Changing a nanobody's interface with BamD

The target was BamD from Gammaproteobacteria, a component of the machinery that assembles bacterial outer membrane proteins. The site was mostly helical, mixing nonpolar side chains with charged and polar ones.

Target sequence, possibly a single domain: MDYAYYLKGLANFNTGKGLTERYLPVDPSQRDQATASKSFQDFSELVKRFPKSRYVKDAQLRMTYLRNLLAQHEINTAHYYMRRGAYVAAANRARYVVENYQRAPAMPEALFMMAKAYRVLKLDDLAKDATRVLEINYPDHPGINELKSLRISD

Starting nanobody: DVQLVESGGGLVHPGGSLRLSCAASGRTSLGLIMGWFRQAPGKDREFVAAIFRAFGITYYADSVQGRFTISRDNDKNSVYLQMNSLKPEDTAVYYCAAGKSFIYHDKVSEYDYWGRGTQVTVSS

Folding the sequences together gives this model.
Amino acid sequence: MDYAYYLKGLANFNTGKGLTERYLPVDPSQRDQATASKSFQDFSELVKRFPKSRYVKDAQLRMTYLRNLLAQHEINTAHYYMRRGAYVAAANRARYVVENYQRAPAMPEALFMMAKAYRVLKLDDLAKDATRVLEINYPDHPGINELKSLRISD
Amino acid sequence: DVQLVESGGGLVHPGGSLRLSCAASGRTSLGLIMGWFRQAPGKDREFVAAIFRAFGITYYADSVQGRFTISRDNDKNSVYLQMNSLKPEDTAVYYCAAGKSFIYHDKVSEYDYWGRGTQVTVSS
């Protein structure tokens, strides 16, 4: 029982090299994030349903890796939107990281991007809030000084 | 100094609903995060829900996701917990808390101010 859930997670983790599924998707580039999300869900089910399984430790390590990967993909998308001037979309993607991936390494960058995007949108109260959260929780983040200089004109 | 006062607890049948309120007073009552924790007899205090002042971002324990809704009223310095589809395992003393940390919203140690609690009992 626990082994089957673990194998499902591994199959999606290894992108078609799993013990039970050796079939590759027709277009691998379209499934990278979807496969990672599915693998995370499979490992999460294992941990919830079989908390004493000998596979729980490995599954949790892989879930941490997958969470960090998924959060980084969202930040990469937010950067793309920032470069394109799609500031609402950028802020929404960064906010998604803040809401769903709180302890991921991408978290301070998400807060920084929210603050920048909100400042460009002239949503000053939201920008102030994002900046304050970044300062309190990640006081050494190099973007804090940049955010403070952007607020001087107001 | 900050004071947190919970209300709205009581006895309810399984499947029922309750709405808890937490009134905050004092100059620091608008911390970055306010949340609800609960403690059943003989158990540790556990995270239920939290709401960030910034952006209105909310967090829920897995056990209450989809059944409970946290909200706030900044004009009244109040936080609410709407509890629907209540189960016997939701029986506990519910505590309101306020703190500054965003990242560790589910850790008791990150909350500086606590109410005295309100009893919620779900029983047939």
């Amino acid at each position: 029982m626990d082994y089957a859930y673990y194998l499902k997670g591994l199959a999606n983790f290894n992108t078609g090299k799993g013990l039970t599924e050796r079939y590759l998707p027709v277009d691998p580039s379209q499934r990278d994030q979807a496969t990672a999300s599915k693998s995370f869900q499979d490992f999460s089910e294992l941990v919830k349903r079989f908390p004493k399984s000998r596979y729980v430790k490995d599954a949790q390590l892989r879930m941490t890796y997958l969470r960090n990967l998924l959060a980084q993909h969202e930040i990469n998308t937010a950067h793309y939107y920032m470069r394109r001037g799609a500031y609402v979309a950028a802020a929404n993607r960064a906010r998604y990281v803040v809401e769903n991936y709180q302890r991921a390494p991408a978290m301070p960058e998400a807060l920084f991007m929210m603050a920048k995007a909100y400042r460009v949108l002239k949503l000053d109260d939201l920008a102030k809030d994002a900046t304050r959260v970044l300062e309190i929780n990640y006081p050494d983040h190099p973007g804090i000084n940049e955010l403070k200089s952007l607020r001087i004109s107001d | 100094d900050v004071q947190l006062v919970e209300s709205g607890g009581g006895l309810v049948h399984p499947g029922g609903s309750l709405r808890l309120s937490c009134a905050a007073s004092g100059r620091t009552s608008l911390g970055l995060i306010m949340g609800w924790f609960r403690q059943a007899p003989g158990k540790d205090r556990e995270f239920v829900a939290a709401i960030f002042r910034a952006f209105g971002i909310t967090y829920y324990a897995d056990s209450v996701q989809g059944r409970f809704t946290i909200s706030r009223d900044n004009d009244k310095n109040s936080v609410y917990l709407q509890m629907n589809s209540l189960k016997p395992e939701d029986t506990a003393v519910y505590y309101c808390a306020a703190g500054k940390s965003f990242i560790y919203h589910d850790k008791v140690s990150e909350y500086d101010y606590w109410g005295r609690g309100t009893q919620v009992t779900v029983s047939s």

Residues are numbered sequentially along each chain, not by an antibody convention. All structures and binding outcomes here were computed, and none was measured.

The starting design, the first lead, reached BamD mainly through CDR2 (around position 55) and CDR3 (around 102), with CDR1 contributing Leu32.

The first mutant, with serine in place of Tyr59 and leucine in place of Phe102, was predicted to be deleterious. Tyr59 had hydrogen-bonded to BamD's Gln102 and Val98 backbone, while Phe102 lay against the target's Val98, Gln102, Met107 and Val133. The mutant could not be placed reliably, perhaps because serine was too short to replace the tyrosine.

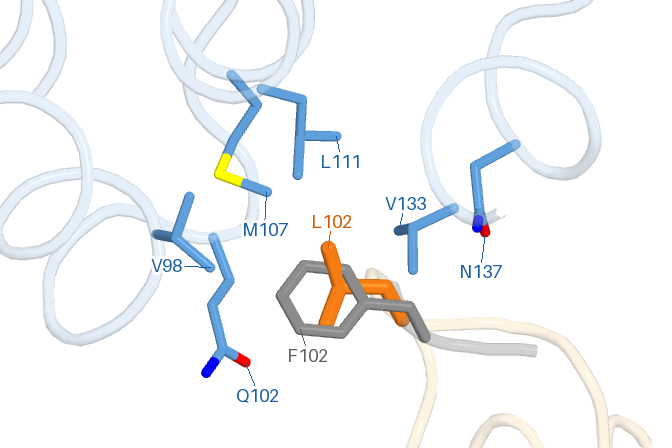
Leucine in place of Phe102 near BamD's Val98, Met107 and Val133, with the old side chain gray, the new one orange and target residues blue. In every panel, a dashed line is a polar contact in that particular model; some don't hold up in repeat predictions, and the text doesn't count them.

Glycine in place of Ile103, with phenylalanine in place of Tyr104, was computed to be unfavorable. Ile103 had rested on BamD's Asn137 and Tyr138, its backbone bonded to the target's Arg103, which Tyr104 also touched. No dependable pose emerged; glycine removes a side chain and may have loosened the loop.

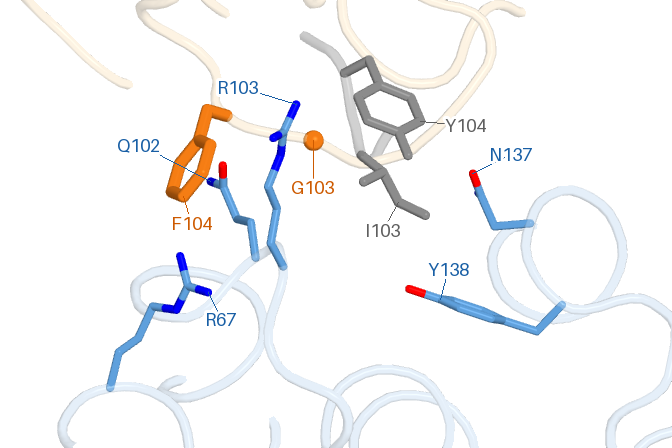
Glycine at 103 and phenylalanine at 104, with BamD's Arg103, Asn137 and Tyr138.

Tryptophan in place of Phe55 and aspartate in place of Tyr59 were together predicted to be deleterious. Phe55 had nestled among BamD's Met114, Tyr118, Leu126, Asp129 and Ala130. The new arrangement was uncertain, but tryptophan may have been too bulky, and aspartate would have brought negative charge near the target's Glu99.

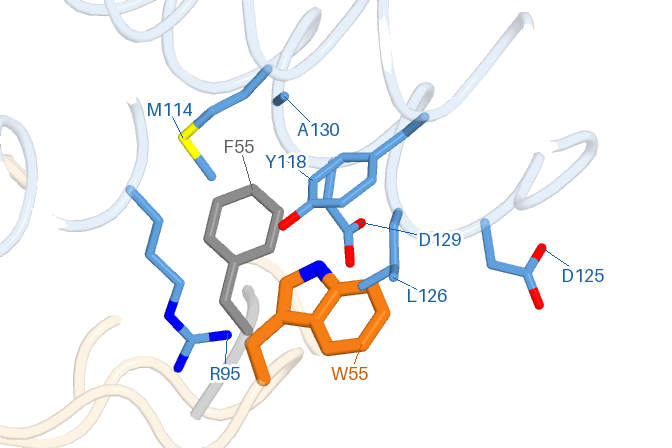
Tryptophan at 55, laid onto the earlier pose, near BamD's Met114, Tyr118 and Leu126.

Asparagine in place of Leu32, paired with arginine in place of Phe55, was computed to be unfavorable. Leu32 had leaned on BamD's Ile136, so both changes put polar groups on largely greasy surfaces, with arginine also near the target's Arg95. That is only a plausible reading, since the complex was poorly defined.

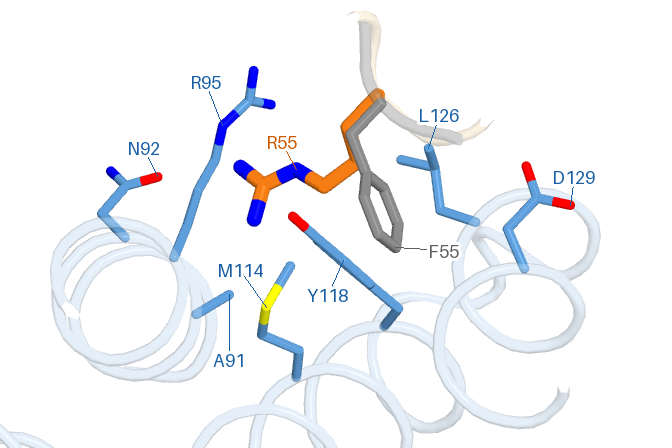
Arginine at 55, laid onto the earlier pose, near BamD's Arg95, Met114 and Asp129.

Serine in place of Ala54 with leucine in place of Phe55 was predicted to be beneficial, and this mutant became the current lead. Serine sat against BamD's Asp129 as alanine had. Leucine kept the backbone hydrogen bond to the target's Arg95 and touched Asp129, but gave up the ring's other packing. Meanwhile the nanobody's Arg53 was no longer close to BamD's Arg132, and its Ile103 reached the target's Met107. Relief of that charge repulsion may have helped, though neither change could be credited alone.

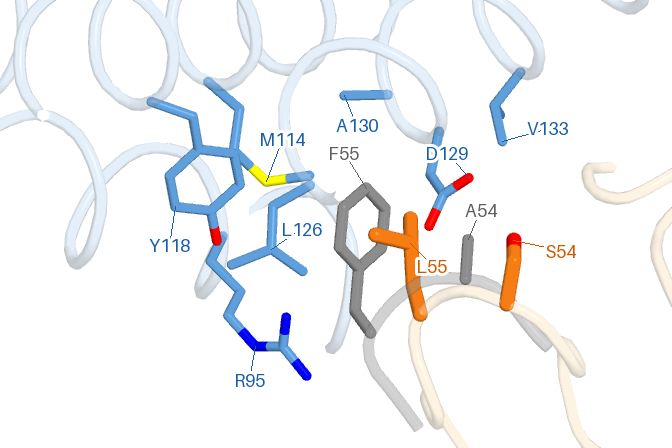
Leucine at 55 and serine at 54, with BamD's Arg95, Leu126 and Asp129.

Aspartate in place of Phe102 and asparagine in place of Asp106 were computed to be strongly unfavorable. The first put a charge where the ring had met BamD's Val98, Met107 and Val133; the second removed the charge behind a salt bridge to its Arg103. Either could explain why no convincing pose was found.

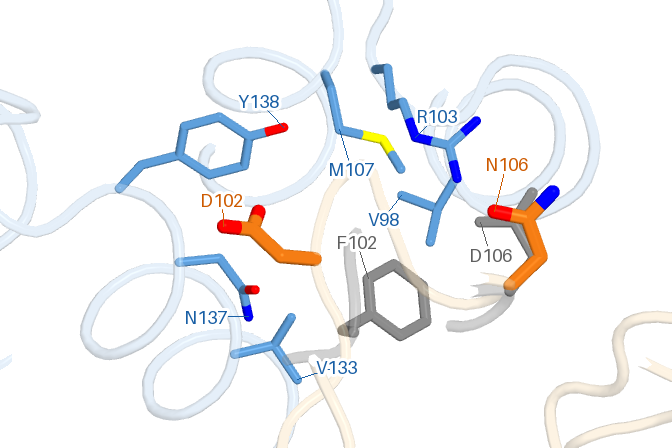
Aspartate at 102 and asparagine at 106, laid onto the earlier pose, with BamD's Met107, Val133 and Arg103.

With leucine in place of Tyr59 and isoleucine in place of Phe102, the prediction was neutral, and the current lead stayed. Leucine lost the hydrogen bond to BamD's Val98 but still lay along its Glu99 and Gln102. Isoleucine let go of Val98 and Val133, keeping Met107 and the backbone bond to Asn137. Neither ring seemed indispensable, although a gain could have masked a loss.

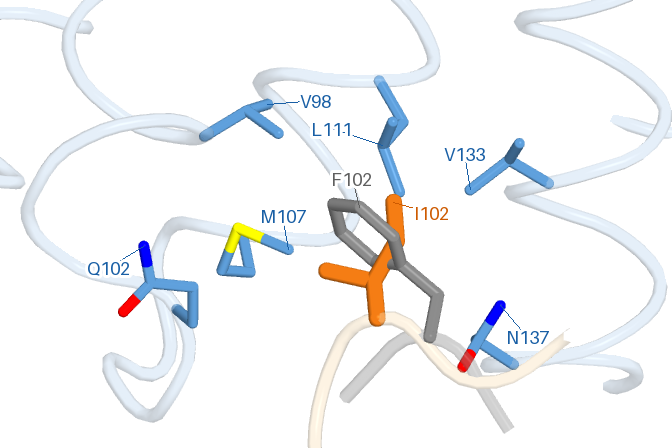
Isoleucine at 102 among BamD's Val98, Met107, Val133 and Asn137.

Threonine in place of Leu32 and isoleucine in place of Leu55 were predicted to be strongly deleterious. In the current lead, Leu32 only grazed BamD's Arg132, while Leu55 met its Arg95 and Asp129. Those modest contacts hardly explained the result, and the mutant's placement was unclear. Branching next to the backbone may have suited the loops poorly.

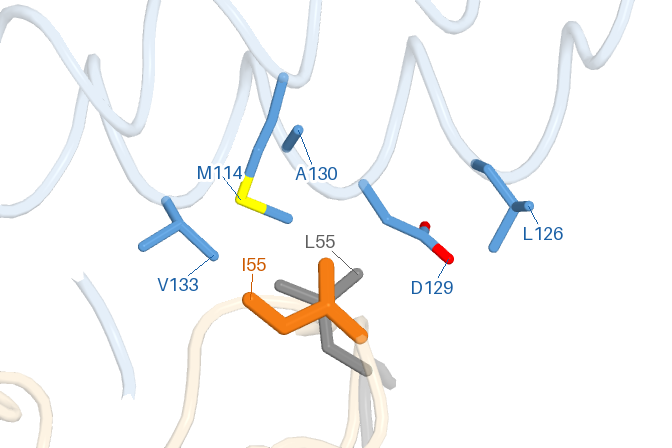
Isoleucine at 55 near BamD's Leu126, Asp129 and Ala130.

Leucine in place of Ser54, together with asparagine in place of Ile57, was computed to be highly unfavorable. Ser54 had sat against BamD's Asp129, and Ile57 along its Arg95 and Glu99. With no trustworthy pose to inspect, crowding at 54 and lost nonpolar packing at 57 both remained possible causes.

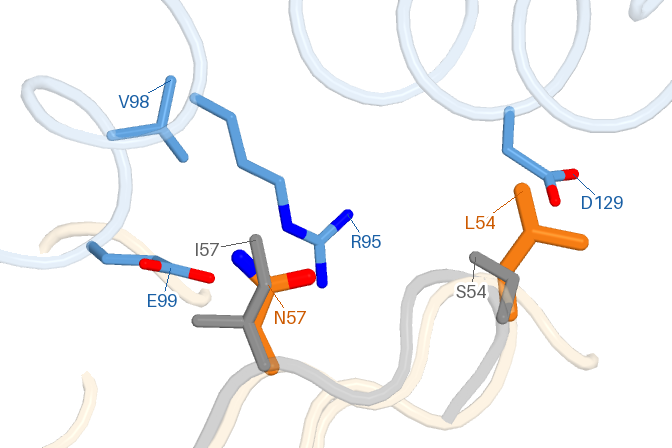
Leucine at 54 and asparagine at 57, laid onto the earlier pose, with BamD's Arg95, Glu99 and Asp129.

Phenylalanine in place of Leu32 and alanine in place of Ser54 gave a mutant predicted to be deleterious. Its position on BamD was unresolved. Alanine had fitted beside the target's Asp129 in the starting design, which cast some suspicion on the larger ring near Arg132, but serine's hydroxyl might also have mattered.

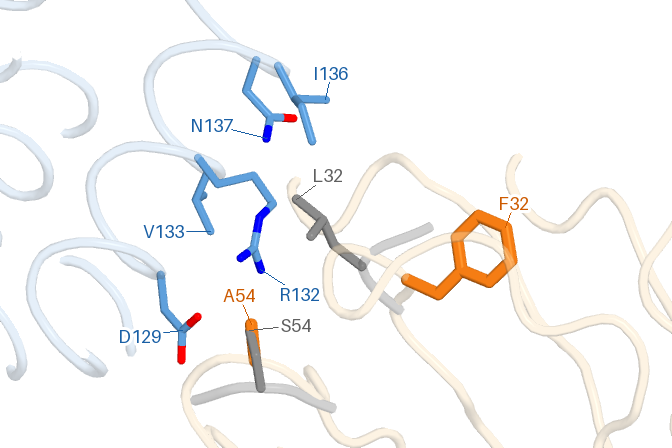
Alanine at 54 and phenylalanine at 32, with BamD's Asp129, Arg132 and Ile136.

Proline in place of Phe52 with glutamate in place of Asp106 was computed to be strongly unfavorable. Phe52 had covered BamD's Val133, and Asp106 had paired with its Arg103. The model settled on no clear complex. Proline may have distorted CDR2, or the longer acid may have misaligned the salt bridge.

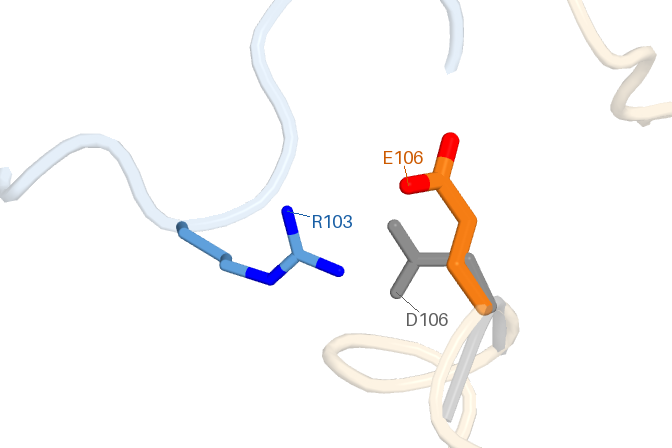
Glutamate at 106, laid onto the earlier pose, beside BamD's Arg103.

Histidine in place of Ser54 and valine in place of Leu55 were predicted to be severely deleterious. Both original residues had touched BamD's Asp129, and the new contacts could not be established. The result echoed the earlier mutants with bulk at 54 or a beta-branched residue at 55, without separating the two effects.

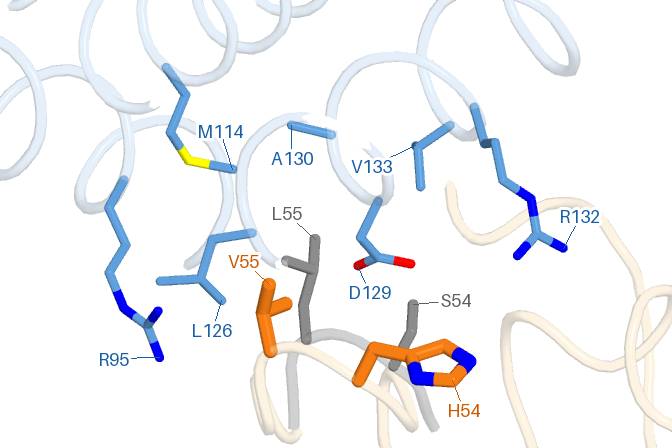
Valine at 55 and histidine at 54, with BamD's Arg95, Asp129 and Val133.

Isoleucine in place of Phe102 with proline in place of Ile103 was computed to be strongly favorable, making this the current lead. Isoleucine again held BamD's Met107 and the backbone bond to Asn137. Proline packed less widely than Ile103 but preserved the backbone bond to the target's Arg103. The nanobody's Lys100 gained packing on BamD's Ile136 and a backbone bond to Asn137, although its Lys107 came near the like-charged Arg103. Proline may have stiffened CDR3 in a suitable shape, but it was never tested alone.

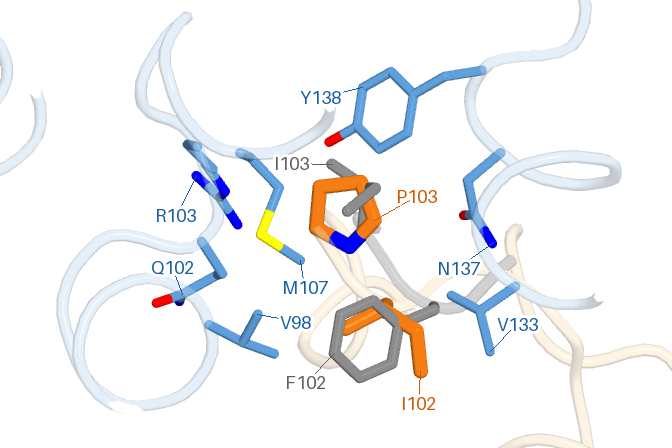
Proline at 103 and isoleucine at 102, with BamD's Arg103, Met107 and Asn137.

Glutamate in place of Ser101 and phenylalanine in place of Ile102 were predicted to be strongly deleterious. Glutamate, like serine, only brushed BamD's Asn137. The restored ring spread onto the target's Val98, Leu111 and Val133, while the nanobody's Lys100 lost its packing on Ile136. Broader contact at 102 was not enough; the ring may have shifted the loop, or the added charge may have been costly.

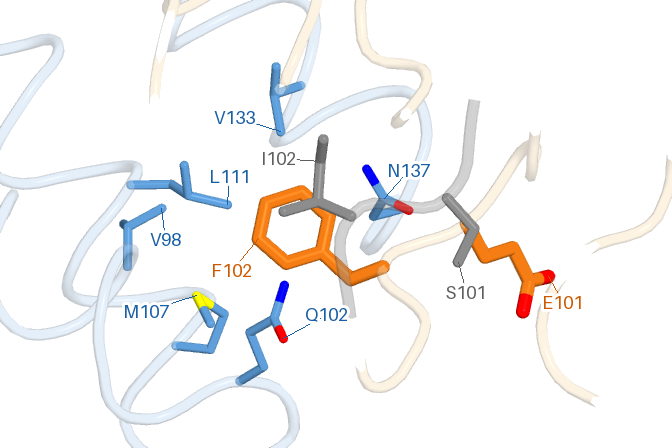
Phenylalanine at 102 and glutamate at 101, with BamD's Val98, Leu111, Val133 and Asn137.

Leucine in place of Phe52 and leucine in place of Tyr104 were computed to be favorable, and both were kept. Leu52 stayed on BamD's Val133 but left Val98, and Leu104 scarcely reached the target's Arg103, where tyrosine had packed. The nanobody's Leu55 traded BamD's Leu126 for Asp129, and its Ile102 gained packing on Asn137. These small shifts did not clearly explain the gain.

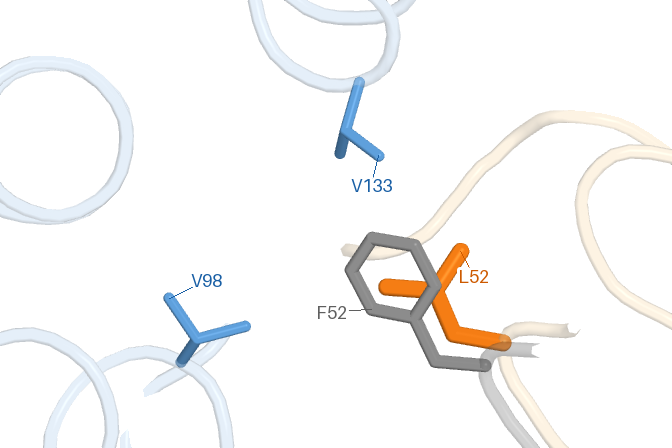
Leucine at 52 beside BamD's Val98 and Val133.

That mutant was the best overall, with a confidently modelled interface and predicted binding far better than the start's. It carried Leu52, Ser54, Leu55, Ile102, Pro103 and Leu104.

Final nanobody: DVQLVESGGGLVHPGGSLRLSCAASGRTSLGLIMGWFRQAPGKDREFVAAILRSLGITYYADSVQGRFTISRDNDKNSVYLQMNSLKPEDTAVYYCAAGKSIPLHDKVSEYDYWGRGTQVTVSS

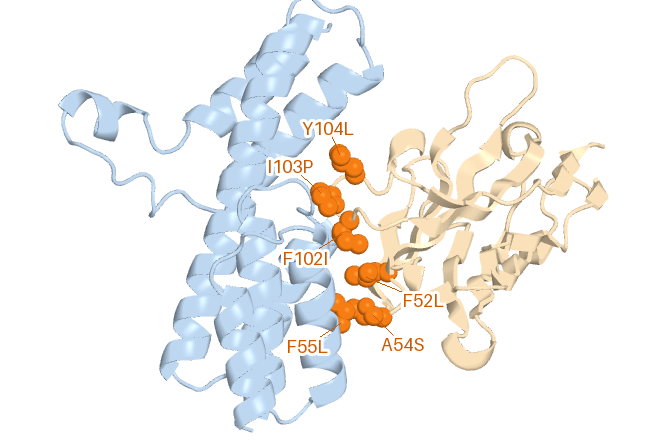
The final complex, with BamD pale blue, the nanobody pale orange and side chains that differ from the start as orange spheres.

The predictions for this target favored medium-sized aliphatic side chains: the binder's Leu32 on BamD's Val133 and Ile136, Leu52 on Val133, Leu55 on Asp129 and Ala130, Ile57 along Arg95, Val98 and Glu99, and Ile102 on Met107. They also favored a small residue at 54, proline at 103 and leucine at 104. The polar anchors were backbone bonds from binder positions 55 to Arg95, 100 and 102 to Asn137, and 103 to Arg103, plus salt bridges from Asp106 to Arg103 and from framework Asp62 to Lys48. Position 59 suited tyrosine, bonded to the target's Val98 backbone, though leucine appeared tolerable.

Because changes always came in pairs, the cautions are tentative. The predictions argued against bulk at 54, tryptophan or beta-branching at 55, charge at 55 or 102, short polar residues at 32, 57 or 59, proline at 52, glycine at 103, and replacing Asp106.